Researcher: What surface does the binder cover? The target is a thioredoxin domain-containing protein from a sea star (Asteroidea).

Target sequence: MAFRLRVLMRPLVSASQSQMRASIHVPVSARVVHKAVSIQSRHLSSADSPPYEEFNVQSTEDFNERVINSKIPTVVDFHASWCKPCHALAPRLHEVLSERPGLVQLAKVDVDKHTDLAMDYDVSSIPKVVMVKEGKVAGQFVGLMDKDKIESFIDRLTT

Starting minibinder: DDDDDDDEEFRARLRRFITNIFRERLEAKLDDDDDDDEEVQYLYQAIDNRIQIIDENPDMSKSDLKEILKELKELMDSLQ

A model of the two together, with the target as the first chain:
Amino acid sequence: MAFRLRVLMRPLVSASQSQMRASIHVPVSARVVHKAVSIQSRHLSSADSPPYEEFNVQSTEDFNERVINSKIPTVVDFHASWCKPCHALAPRLHEVLSERPGLVQLAKVDVDKHTDLAMDYDVSSIPKVVMVKEGKVAGQFVGLMDKDKIESFIDRLTT
Amino acid sequence: DDDDDDDEEFRARLRRFITNIFRERLEAKLDDDDDDDEEVQYLYQAIDNRIQIIDENPDMSKSDLKEILKELKELMDSLQ
């Protein structure tokens, strides 16, 4: 008797509910004013310092090109749509990393879409965050983490 | 760099992924429903069955292991 779910499978009453807290992911180019006067790259002495980048990994090949072969450290966020603590972690990662343009980038990996990548990094609980530096794991943590501890994690691994 | 060591590590990682990630997903689904969870029970059993197959067949190839993962993933995705 594997078929008794017909009644509860249709969320009929909330068909037009888009009541999610607008977890508005801010596009990388949403803030124009920061391009006008940027002195964070002073020690690089050039206008070609890369902006902060945050992206969803599209494939294993995309991961190899954009993360493994990256010239700067990459924070890899393993997550899934059903993972509530993942949704709490994501804005904290964004806040910390977006303040460090050119020093670090964020790659988001949905474990439901990219199970191969999740297994490559031995993901057995989410959220899992991995710092990849020169193609290698430089550090990692699992679970929700406070912003100040994320800052310490990032700063130790990027200096 | 031995293929046998890589296959054993892949098998262990796949087993951990199936055991833990798929169960986390089912637990998240149960938190949303208080109705009869017969579909969730079926999926728990499907996971346990495939874990048993993996455990009973230590010489299973990486290709066979990937097929088990693909099958379970398709079942999990039907849960919506």

Modeller: It covers a helical stretch of the target bearing Thr115, Ala118 and Met119, and loops bearing Trp82, Asp112 and Asp122 through Ile126. The binder's first helix makes most of the contacts, helped by its third. All structures and outcomes here are computed, not measured. Each design is compared with the template, the best one so far.

Researcher: How does F17I/E38Y alter the interaction?

Modeller: The predicted interaction is greatly diminished. The binder's Phe17 rests against the target's Thr115, Ala118 and Met119. Isoleucine reaches the same residues, but the pose shifts, perhaps because a smaller, branched side chain fills the space less well. Position 38 makes no steady contact either way, though its substitution may contribute.

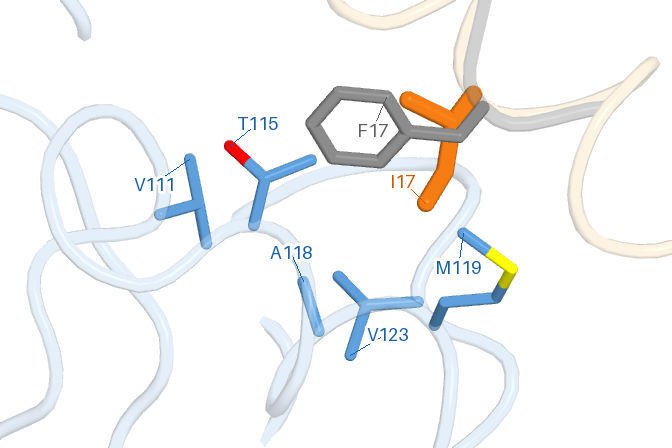
F17I near the target's Thr115, Ala118 and Met119, with the old side chain gray, the new one orange and target residues blue. Here and below, any dashes link polar atoms that lie close in one sampled model; the description keeps to bonds found in a majority of the models.

Researcher: How does F10I/L14Y affect the thermodynamic favourability of binding?

Modeller: It is predicted to go down. The binder's Phe10 and Leu14 both lie against the target's Met119. Tyr14 keeps that contact, Ile10 loses it, and the binder shifts. Poorer cover of the hydrophobic methionine is a plausible cause.

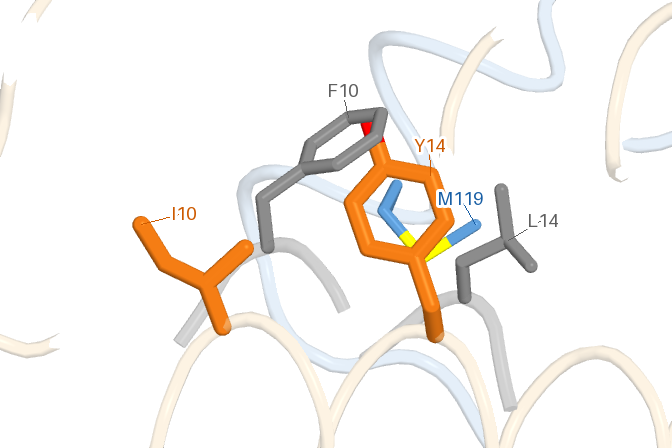
L14Y and F10I beside the target's Met119.

Researcher: Would R25K/L69N mature affinity?

Modeller: No, it erodes predicted affinity. Lys25 preserves the arginine's packing on the target's Trp82 and its salt bridge to Asp112. On the binder's third helix, Leu69 touches Met119, whereas polar Asn69 only grazes Thr115 in a shifted pose. That lost nonpolar contact is the likelier explanation.

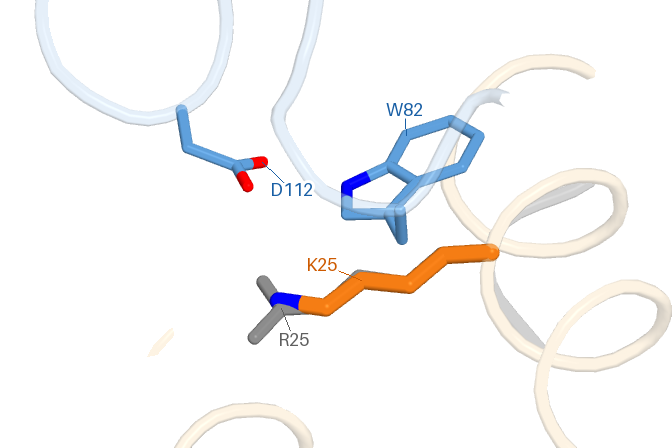
R25K with the target's Trp82 and Asp112.

Researcher: Which way does affinity move with A28R/D35I?

Modeller: Downward, in the prediction. Arg28 touches the target's Trp82 as alanine does, but the pose moves and the binder's Glu24 loses its hydrogen bond to Ser125. The longer side chain may fit awkwardly here. Position 35, in a loop, has no lasting target contact.

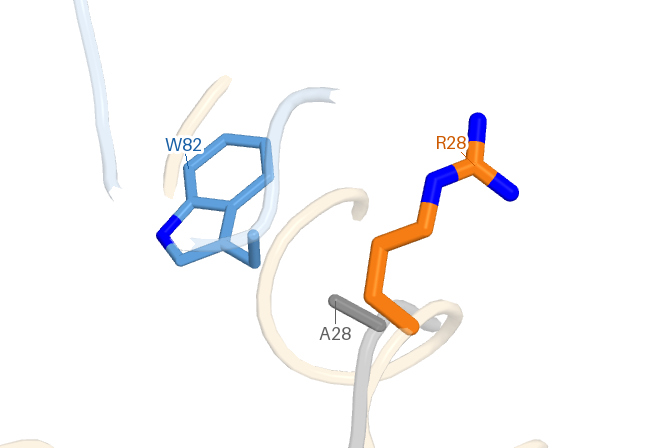
A28R beside the target's Trp82, with the old binder laid onto the new pose.

Researcher: Should I expect R13F/L14W to leave binding intact?

Modeller: Expect a large change for the worse. The binder's Arg13 hydrogen-bonds to the target's backbone at Met119 and Asp120, which phenylalanine's side chain cannot do. The binder adopts a different pose, with Phe13 along Val123 through Ile126. Trp14 extends from Met119 to Thr115 and Ala118 and bonds to the Val123 backbone, but these new contacts apparently do not compensate.

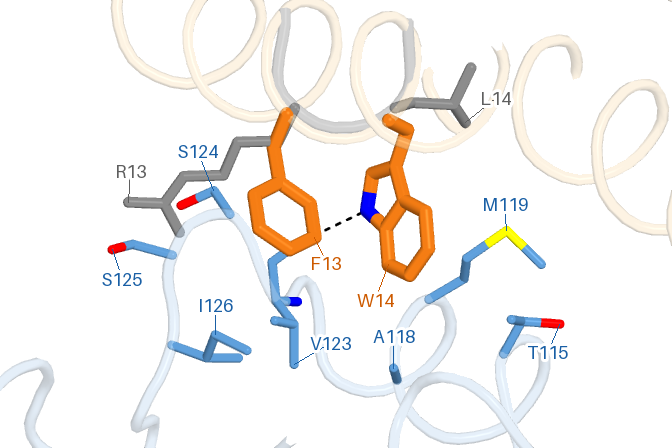
R13F and L14W near the target's Met119 and Val123 through Ile126, with the old binder laid onto the new pose.

Researcher: Is R16M/K73R a gain or a loss?

Modeller: A large predicted loss. Neutral Met16 gives up the salt bridge to the target's Asp122 and touches Ser124. The binder's Arg13 takes over that bridge but loses its bond to Met119. Meanwhile, Arg73 only brushes Asp112 and Thr115, where lysine bonds to the backbone of the first and packs against the second. Either substitution could be responsible.

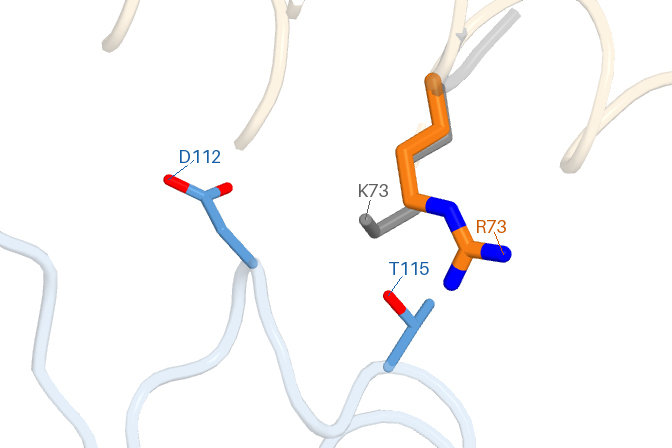
K73R with the target's Asp112 and Thr115.

Researcher: What does F10I/L69V do to the interaction?

Modeller: It sharply diminishes the modelled interaction. Both smaller side chains lose the target's Met119, and Val69 hardly reaches Thr115. They remain hydrophobic, which suggests that reach matters as well as chemistry.

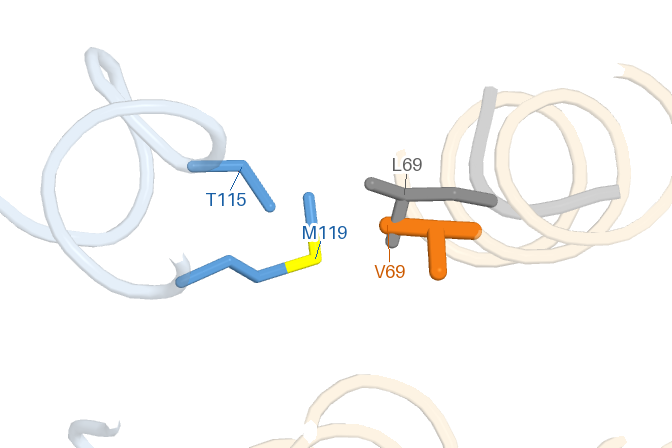
L69V near the target's Thr115 and Met119.

Researcher: How favourable is binding with R13N/L79V?

Modeller: Less favourable, by prediction. Asn13 still bonds to the target's Met119 backbone and touches Asp122, but the Asp120 bond disappears and the pose shifts. Arginine's long, charged side chain probably suits this acidic spot better. Position 79 makes no steady contact.

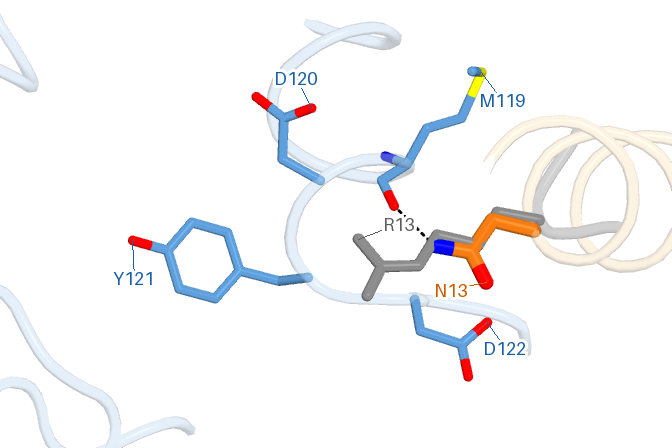
R13N with the target's Met119 through Asp122.

Researcher: Is R13H/E39F affinity-maturing?

Modeller: No, predicted affinity erodes badly. Like asparagine, His13 keeps the bond to the target's Met119 and misses Asp120. Phe39 does not engage the target, and the contacts do not explain why this drop is larger.

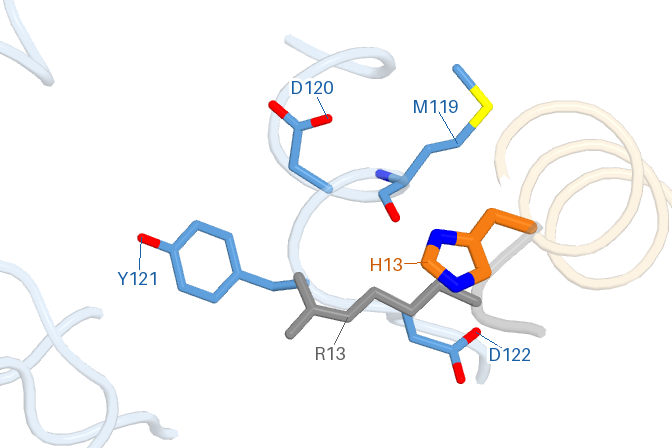
R13H with the target's Met119 through Asp122.

Researcher: Where does F10L/R13L take affinity?

Modeller: Steeply downward, as computed, with no reliable placement of the binder, so the new contacts are unknown. Leucine cannot supply Arg13's side-chain hydrogen bonds, and the simultaneous loss of the Phe10 ring may add to the cost.

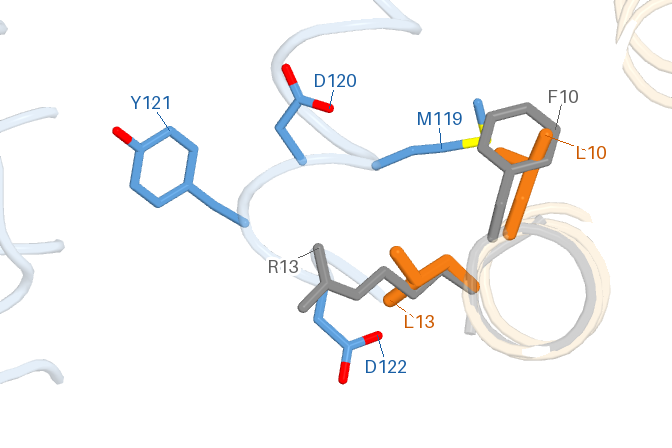
R13L and F10L near the target's Met119 through Asp122, with the variant laid onto the earlier design's pose.

Researcher: Does E24Q/K66R leave binding intact or change it?

Modeller: It changes predicted binding for the better, and this design becomes the template. Gln24 stays against the target's Trp82 and trades glutamate's bond to Ser125 for one to the Ile126 backbone. Its amide can donate as well as accept hydrogen bonds. Arg66 forms a salt bridge with Asp116, where lysine has no steady partner. As the pose adjusts, the binder's Arg13 packs against Met119 and Ala28 eases off Trp82. Both substitutions could be helping.

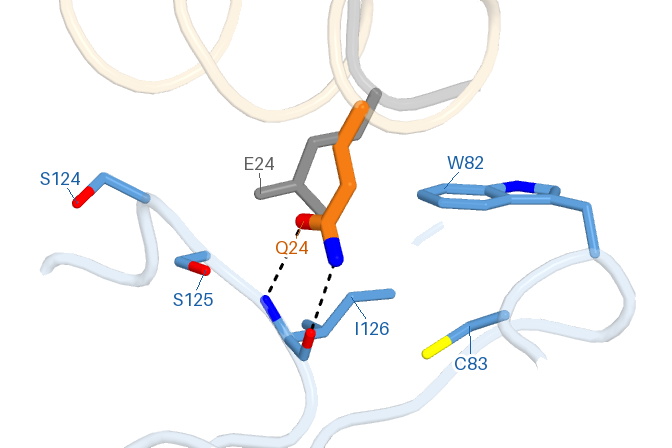
E24Q with the target's Trp82, Ser125 and Ile126.

Researcher: Would F10R/L43A be a gain or a loss?

Modeller: A predicted loss. Arg10 exchanges packing on the target's Met119 for a salt bridge to Asp120. An exposed ion pair may not repay that packing. Alternatively, although position 43 is away from the target, shrinking it could loosen the binder's own fold.

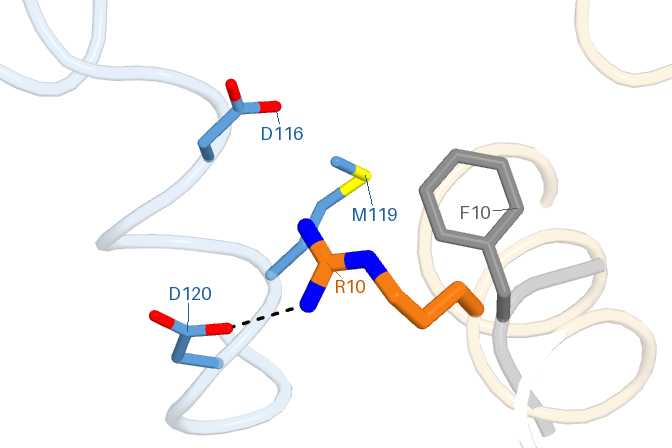
F10R near the target's Asp116, Met119 and Asp120.

Researcher: How does R25T/A28V alter the interaction?

Modeller: The predicted interaction is much diminished, and the pose is too uncertain to assign contacts. In the template, Arg25 lies against the target's Trp82 and Ala28 skims it. Threonine may be too short to cover that ring, and both new residues branch near the backbone, which helices tend to disfavour.

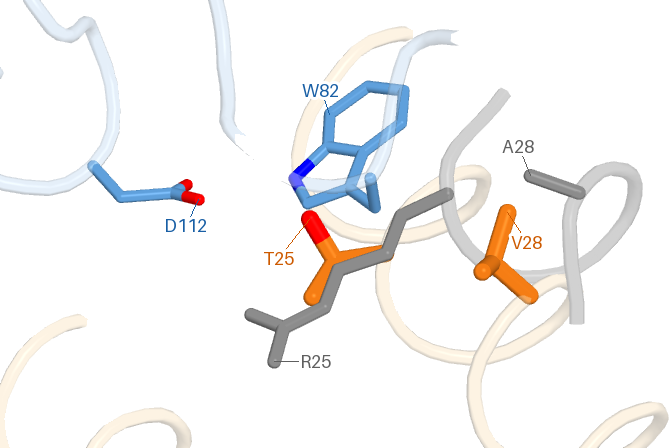
R25T and A28V near the target's Trp82 and Asp112.

Researcher: What happens to the favourability of binding with N20G/K73L?

Modeller: It goes up in the prediction, making this the new template. Leu73 replaces lysine's bond to the target's Asp112 backbone with packing on Thr115, whose methyl group plausibly suits a nonpolar neighbour. Gly20 gives up most of asparagine's contact with Ser124, while the binder's Gln24 gains packing on Ile126. The two substitutions' contributions cannot be separated.

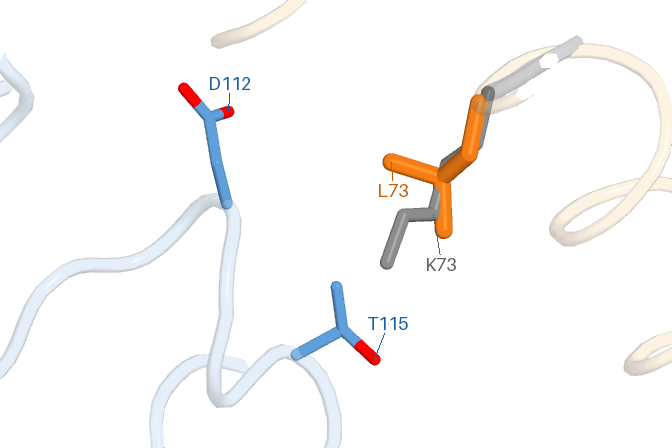
K73L with the target's Asp112 and Thr115.

Researcher: Would Q24G/D32Y count as maturing affinity?

Modeller: No, computed affinity falls. Gly24 loses both the packing and the backbone bond at the target's Ile126 and scarcely touches Trp82. Tyr32 also drops the salt bridge that Asp32 makes with the target's Lys84 in this template. Either loss could matter.

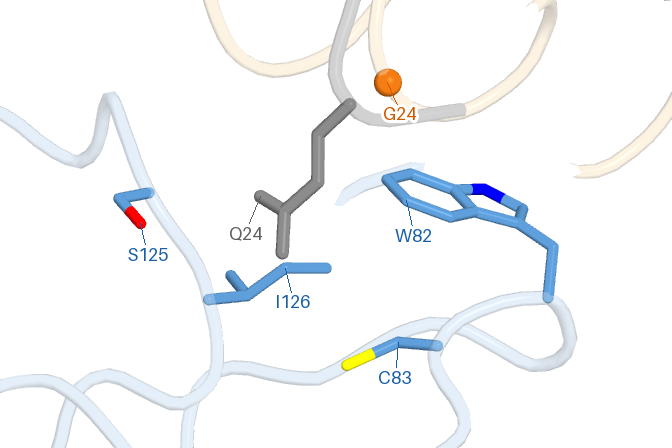
Q24G near the target's Trp82, Ser125 and Ile126.

Researcher: Which way does F10R/R25W move affinity?

Modeller: Predicted affinity stays about where it is, and the template is retained. Trp25 packs against the target's Trp82 without arginine's bridge to Asp112, and Arg10 only grazes Met119. The pose shifts, taking the binder's Arg13 off Met119 and Leu73 off Thr115. Contact between the tryptophans might offset these losses, but the contacts alone do not explain the tie.

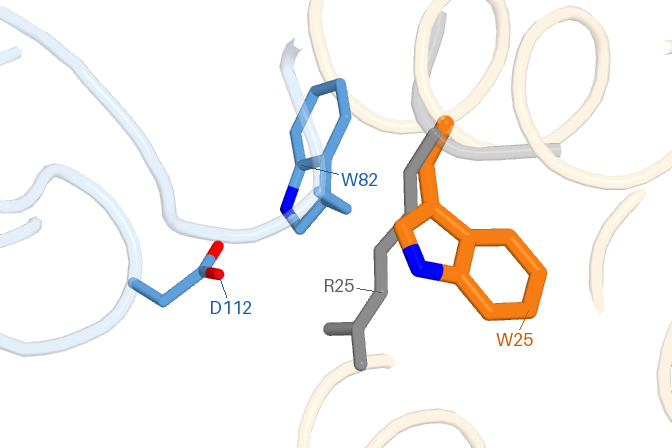
R25W with the target's Trp82 and Asp112.

Researcher: Which design is best overall?

Modeller: The one carrying N20G/E24Q/K66R/K73L, which is predicted to bind better than the start and has a confidently modelled interface.

Final sequence: DDDDDDDEEFRARLRRFITGIFRQRLEAKLDDDDDDDEEVQYLYQAIDNRIQIIDENPDMSKSDLREILKELLELMDSLQ

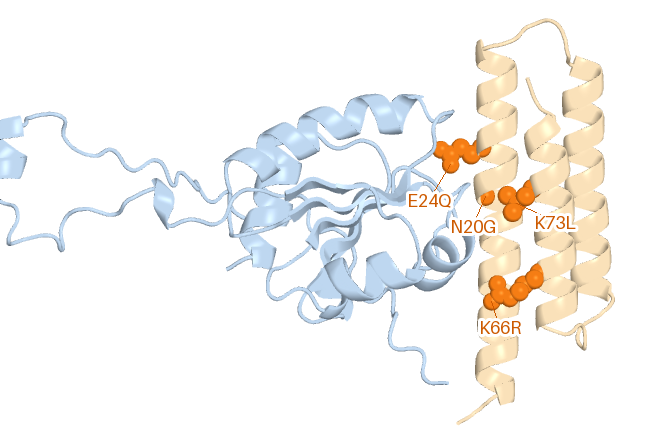
The final complex, with the target pale blue, the binder pale orange and side chains that differ from the start as orange spheres.

Researcher: What does this target want from a binder?

Modeller: The predictions favour a nonpolar centre bordered by polar contacts. The binder's Phe10, Leu14 and Phe17 cover the target's Met119, and Leu69 and Leu73 meet Thr115. Ile21, never varied, spans Trp82 and Ser124 through Ile126. Gln24 suits Trp82 and the Ile126 backbone, while position 25 seems to need a large side chain against Trp82.

At the border, they favour Arg13 for the backbone of Met119 and Asp120, since every design replacing it fares worse. Arg16, Arg25 and Arg66 pair with the target's Asp122, Asp112 and Asp116, and the binder's Asp32 pairs with Lys84.

They argue against shorter branched residues at 10, 17, 25 and 69, extra bulk at 14 and 28, and stripping the side chain from 24. Because the substitutions come in pairs, each preference remains an inference.